The binder covers a mostly helical surface of a DUF4298 domain-containing protein from Bacillota, where acidic side chains surround exposed aromatic and aliphatic ones. All structures and binding effects described here are computed, not measured.

Target sequence: MEQLERIKHMEDILDRSKQVIFELEEALGKYKDICKELAELEAYYESDTWKQDFADDEAGKIPQDMKRGVLSEDAVYNLLSYHDELVEELASVVEEAYSKI

The starting design, a 92-residue minibinder: GILEEIEERIEELKEAIKELKEEIKAKKQQYAETEVIFIKFLNGGNLEKAKEYFIELRKITFRIFVLSRKLKLNKRRLRFNIERYEEKKAEQ

The binder meets the target mainly through its second helix. Every mutation is in the binder, and each mutant is made from the current lead, the best design so far.

## Mutant 1

Binder Arg76 hydrogen-bonds to the backbone of target Glu46 and Ser47, while binder Arg77 pairs with target Asp74. Would swapping the current lead for R76Q+R77S improve predicted binding?

No, it is a large setback, and no reliable binding pose emerges. Losing the hydrogen bonds, the salt bridge or both may be responsible.

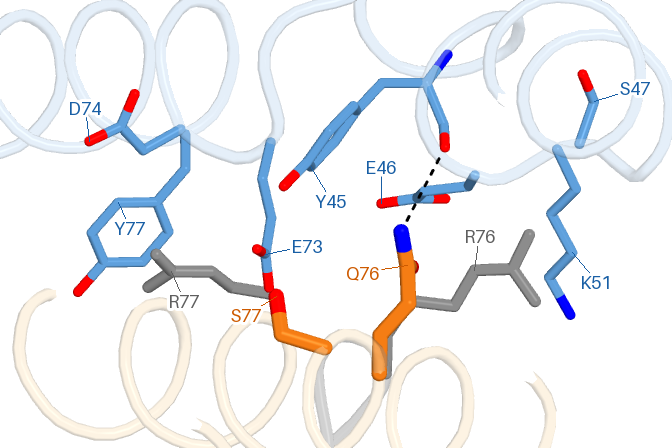
R76Q+R77S near target Glu46, Ser47 and Asp74, with old side chains gray, new ones orange and target residues blue. These views use one predicted model apiece and draw its polar contacts as dashes; a bond that most other predictions lack is treated as absent in the text.

## Mutant 2

Binder Arg58, Val66 and Arg77 contact target Glu95, Asp84 and Asp74, respectively. Is binding lost with R58N+V66K+R77Y?

Yes, predicted binding declines. Asn58 has no steady partner, Lys66 touches target Glu88, and the new tyrosine meets the target's own Tyr77. Salt bridges gained elsewhere apparently fail to offset those lost.

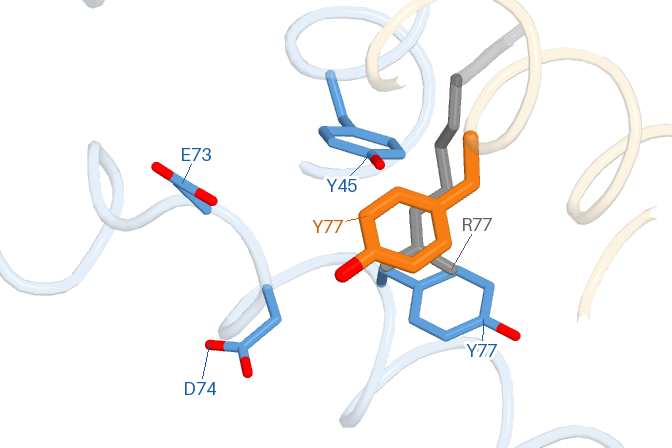
R77Y beside target Asp74 and Tyr77.

## Mutant 3

Binder Phe80 nestles among target Trp50, Lys51, Phe54 and Glu73; binder Arg58 and Glu83 pair with target Glu95 and Lys51. Which should bind more strongly, R58E+F80Y+E83H or the current lead?

The lead is predicted to be far stronger. The mutant cannot be placed reliably, perhaps partly because Glu58 would face an acidic target residue.

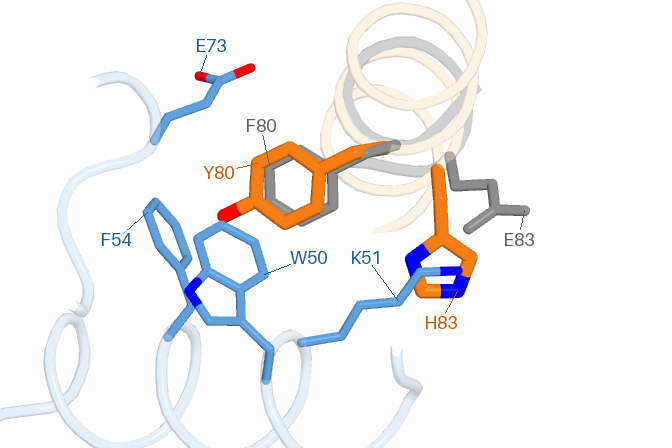
F80Y+E83H overlaid on the lead's pose, near target Trp50, Lys51 and Phe54.

## Mutant 4

Binder Lys59 grazes target Ser92, and binder Arg69 bridges target Glu42 and Asp84. Does K59N+R69M undermine what the current lead does well?

Yes, severely in the prediction, leaving the pose uncertain. Removing the charge between those acids is the likelier cause, though neither mutation is tested alone.

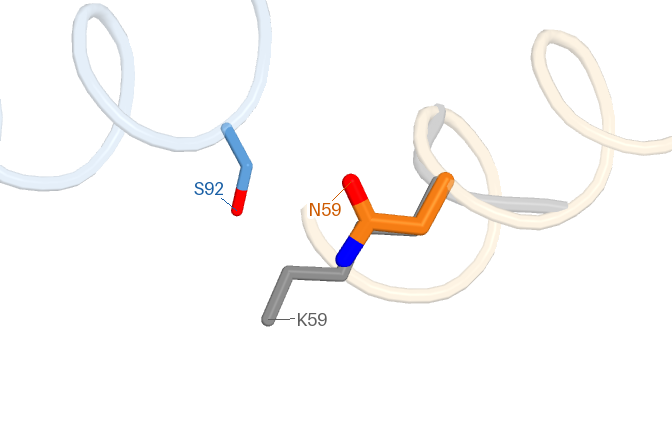
K59N overlaid on the lead's pose, near target Ser92.

## Mutant 5

Binder Arg77 and Glu83 form salt bridges with target Asp74 and Lys51. Does R77K+E83W help or hurt?

It hurts predicted binding. Lys77 keeps the bridge to Asp74, but Trp83 merely leans on Lys51, so the missing charge pair may matter.

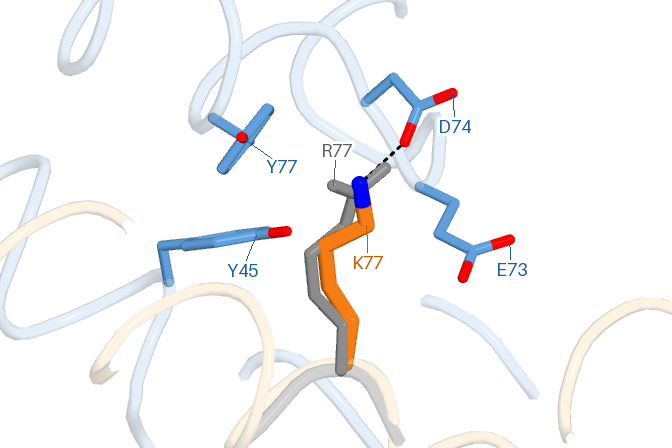
R77K beside target Asp74 and Tyr77.

## Mutant 6

Binder Arg63 pairs with target Glu85 and Glu88, and binder Phe80 lies against target Trp50 and Phe54. Does R63L+F80H push affinity up or down?

Predicted affinity goes sharply down, with no dependable pose. Lost salt bridges and a more polar ring could both contribute.

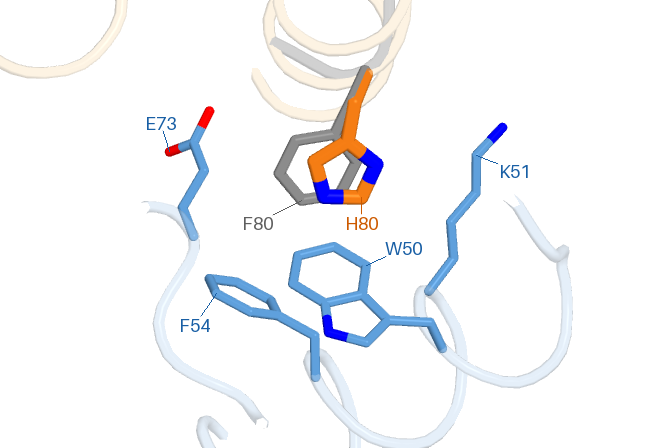
F80H overlaid on the lead's pose, near target Trp50 and Phe54.

## Mutant 7

Binder Ile55 skims target Glu95, while binder Leu73 sits among target Glu46, Tyr77 and Leu80. Would adopting I55A+L73Y improve the design?

No, it is predicted to be a lateral change and is not kept. Ala55 contacts Glu95, and Tyr73 trades Glu46 for a hydrogen bond to target Glu42, suggesting room for a ring.

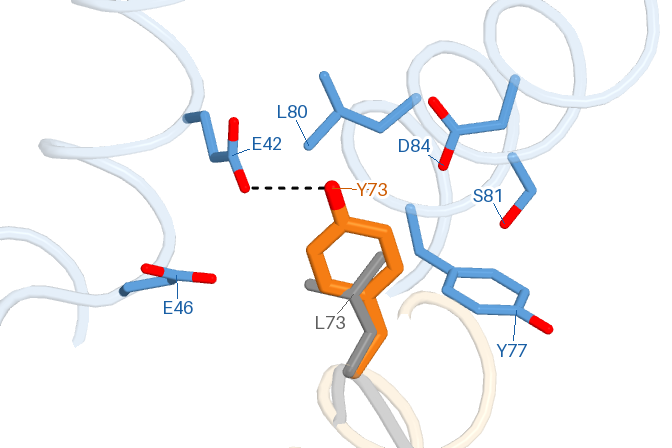
L73Y among target Glu42, Tyr77 and Leu80.

## Mutant 8

Binder Arg63 engages target Glu85 and Glu88, and binder Phe80 covers the target's aromatic patch. Is binding lost with R63Y+F80Y?

Yes, computed binding falls steeply and the pose is unresolved. The cause may be the lost charge, a poorly accommodated hydroxyl at position 80, or both.

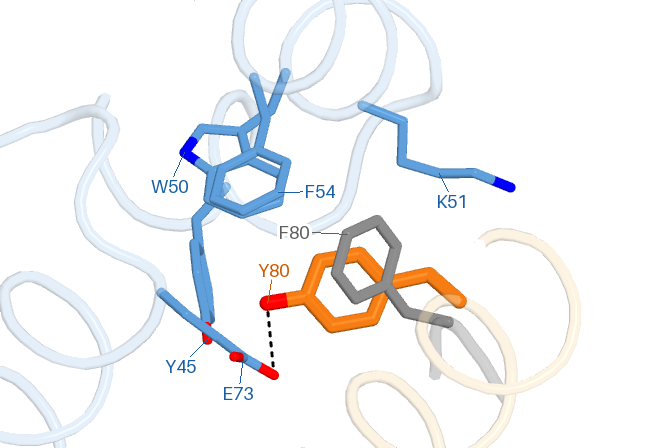
F80Y near target Trp50, Phe54 and Glu73.

## Mutant 9

Binder Lys59 brushes target Ser92, binder Phe62 covers target Ala91, and binder Lys72 pairs with target Glu42 and Glu46. Which binds more strongly, K59M+F62Y+K72H or the current lead?

The mutant is predicted to be stronger and becomes the current lead. On the target, Met59 lies along Ser92 and Glu95, Tyr62 stays over Ala91, and His72 hydrogen-bonds to Glu46. Binder Ile55 also settles against Glu95. Closer packing plausibly outweighs the lost salt bridges, but no single mutation can be credited.

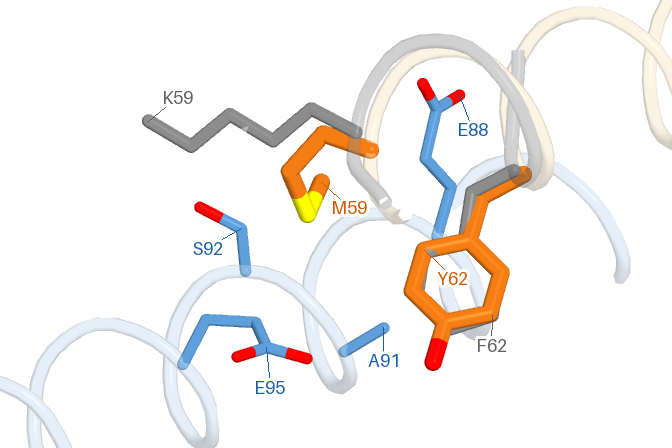
K59M+F62Y near target Ala91, Ser92 and Glu95.

## Mutant 10

Binder Arg69 bridges target Glu42 and Asp84, while binder Arg76 and Arg77 hold the target's backbone and Asp74. Does R69F+R76H+R77M undermine the current lead?

Yes, predicted binding is far worse, with no trustworthy pose. Stripping so much positive charge opposite an acidic surface is a likely reason.

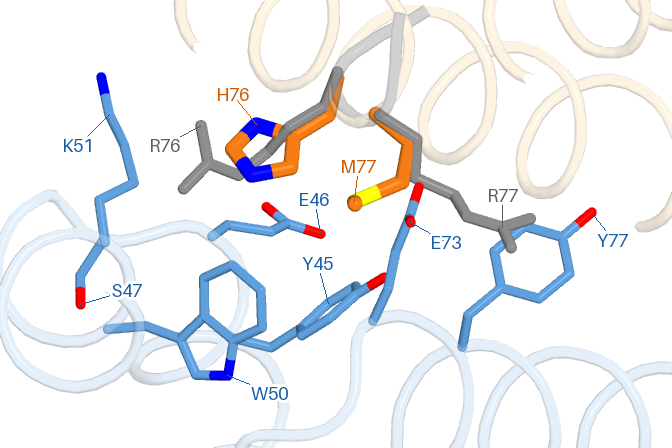
R76H+R77M near target Glu46, Glu73 and Tyr77.

## Mutant 11

Binder Leu73 touches target Leu80, binder Phe80 and Arg84 share target Phe54, and that arginine also pairs with target Glu58. Does L73M+F80Y+R84M help or hurt?

It greatly hurts computed binding, and the new contacts are uncertain. Disturbing the region around Phe54 may be to blame.

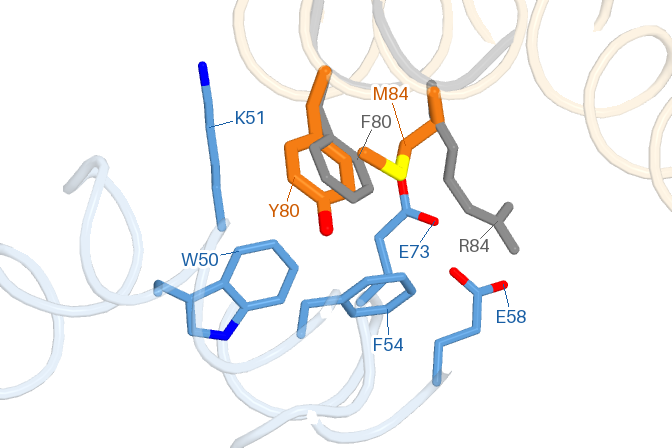
F80Y+R84M overlaid on the lead's pose, near target Phe54 and Glu58.

## Mutant 12

Binder Ile55 rests on target Glu95, and binder Leu73 on target Glu46, Tyr77 and Leu80. Does I55A+L73F move affinity up or down?

Neither, the prediction suggests, so the lead stays. Phe73 additionally reaches target Glu42 while Ala55 nearly loses Glu95, effects that may cancel.

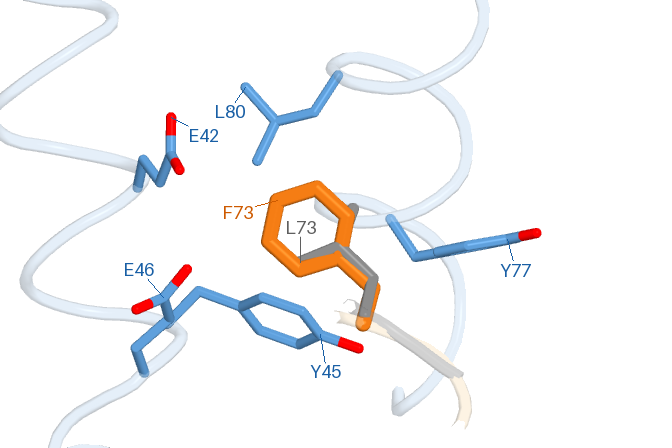
L73F among target Glu42, Glu46, Tyr77 and Leu80.

## Mutant 13

Binder Tyr62, Arg69 and Leu73 contact target Ala91, Asp84 and Leu80, respectively. Would switching to Y62W+R69S+L73R be an improvement?

No, it is a major predicted setback, without a convincing pose. Serine probably cannot replace arginine's salt bridges, and a charge may sit poorly against Leu80.

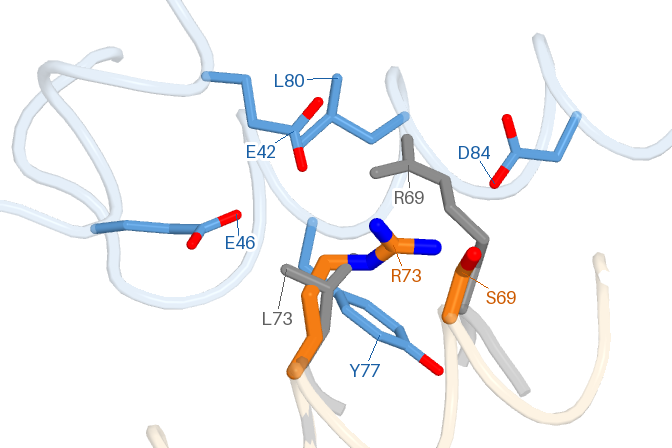
R69S+L73R overlaid on the lead's pose, near target Glu42, Leu80 and Asp84.

## Mutant 14

Binder Ile2 has no stable target contact, binder Asn74 hydrogen-bonds to target Tyr77, and binder Glu83 pairs with target Lys51. Is binding lost with I2L+N74M+E83A?

Yes, modelled binding declines. Leu2 hardly reaches target Glu58, Met74 touches Tyr77 without the hydrogen bond, and Ala83 lacks a partner. The lost polar interactions probably account for it.

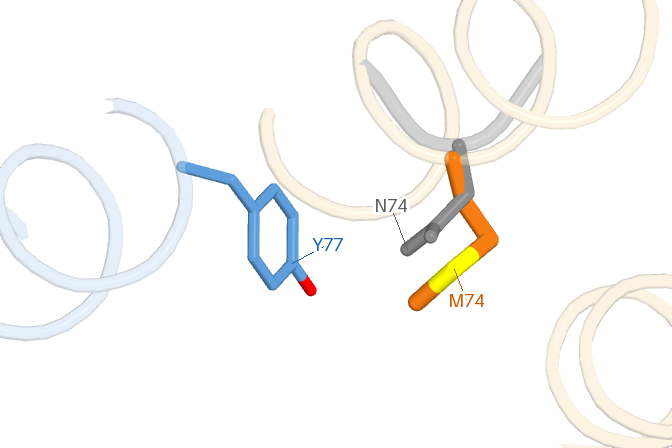
N74M beside target Tyr77.

## Mutant 15

Binder Arg63 spans target Glu85 and Glu88, and binder Phe80 contacts target Trp50, Lys51, Phe54 and Glu73. Which binds more strongly, R63K+F80L or the current lead?

The lead, by a wide predicted margin. Lys63 keeps only Glu88, Leu80 loses Lys51, and binder Arg84 and Lys88 shed contacts too. Even conservative replacements seem to fit less well here.

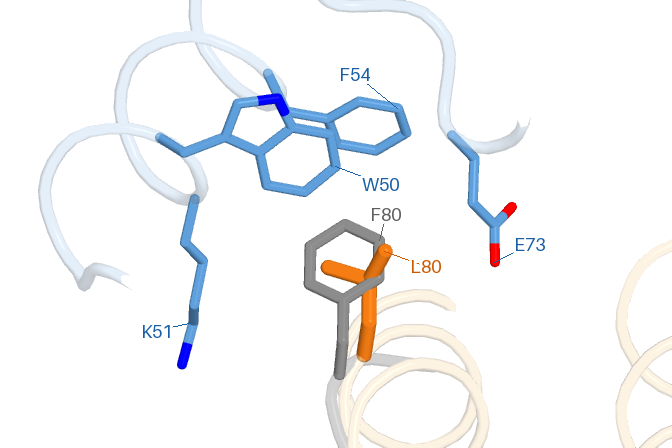
F80L among target Trp50, Lys51, Phe54 and Glu73.

## Mutant 16

Binder Arg58 pairs with target Glu95, and binder Arg84 and Lys88 with target Glu58. Does R58M+R84E+K88F undermine the current lead?

Yes, predicted binding suffers badly. Met58 and Phe88 find no steady partners, and Glu84 only grazes target Phe54. Losing charge pairs at both ends of the interface is the probable cause.

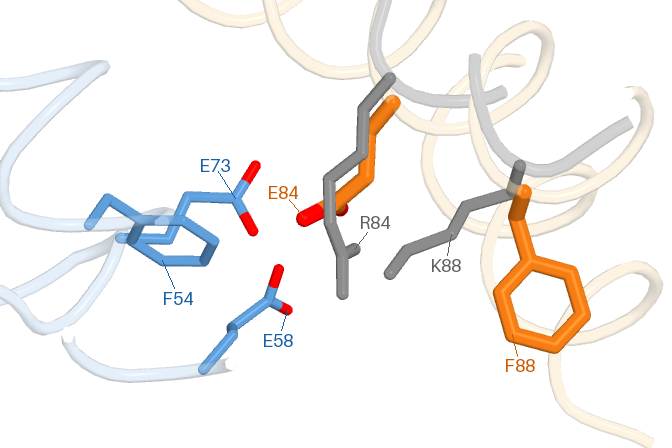
R84E+K88F near target Phe54 and Glu58.

## Mutant 17

Binder Leu13, on the first helix, scarcely reaches target Glu73. Binder Arg76 hydrogen-bonds to the target backbone but sits near the like charge of target Lys51. Does L13R+R76Y help or hurt?

It helps predicted binding, and this mutant becomes the current lead. Arg13 forms salt bridges with target Glu73 and Asp74, and binder Arg77 gains one with Glu73. Tyr76 hydrogen-bonds to the backbone of target Tyr45 and rests against target Tyr45, Glu46 and Lys51. Added attraction and relieved repulsion may both contribute.

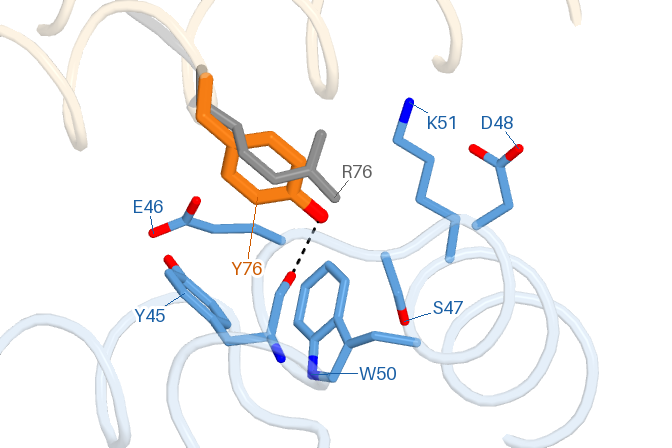
R76Y beside target Tyr45, Glu46 and Lys51.

## Mutant 18

Binder Arg63 pairs with target Glu85 and Glu88, and binder Arg69 with target Glu42 and Asp84. Does R63Y+R69K push affinity up or down?

Down, as computed. Tyr63 touches Glu88 but forms no salt bridges, while Lys69 keeps its bridges but loses the packing against Asp84. Either loss could matter.

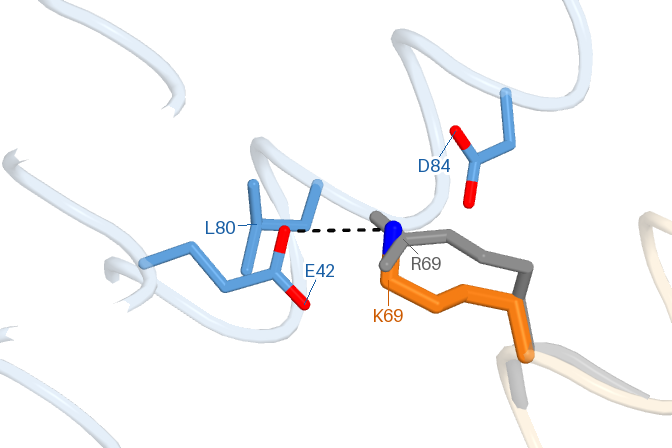
R69K near target Glu42, Leu80 and Asp84.

## What this target wants

The best design is mutant 17, which carries L13R+K59M+F62Y+K72H+R76Y and is predicted to bind far better than the start, with a confidently modelled interface.

Final sequence: GILEEIEERIEERKEAIKELKEEIKAKKQQYAETEVIFIKFLNGGNLEKAKEYFIELRMITYRIFVLSRKLHLNKYRLRFNIERYEEKKAEQ

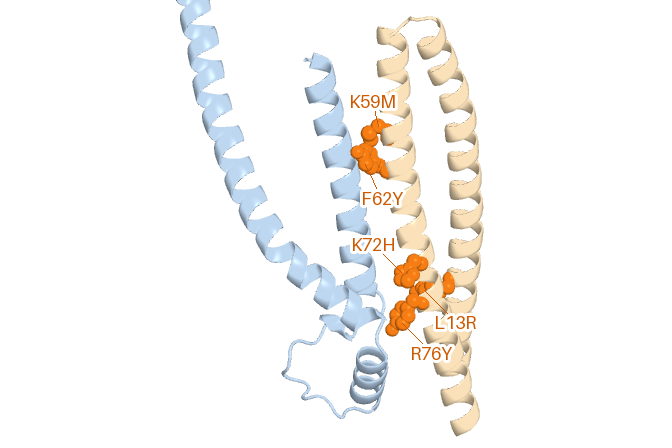
The final complex, with the target pale blue, the binder pale orange and mutated side chains as orange spheres.

The predictions favor positive side chains along the target's acids: binder Arg9, Arg13 and Arg77 at target Glu73 and Asp74, binder Arg69 at target Glu42 and Asp84, and binder Arg63 at target Glu85 and Glu88. Binder Arg58, Arg84 and Lys88 pair with acids at the ends.

Between these charges, they favor binder Phe80 against target Trp50 and Phe54, with binder Asn74 and Glu83 as polar partners for target Tyr77 and Lys51. In the binder, Met59, Tyr62 and His72 are favored as a group, as is Tyr76 together with Arg13. Position 73 appears to accept leucine or an aromatic ring.

The predictions argue against stripping the arginine salt bridges or replacing Phe80. Every mutant altering binder position 63, 69, 77 or 80 fares worse, although each carries other mutations, so the individual costs remain inferences.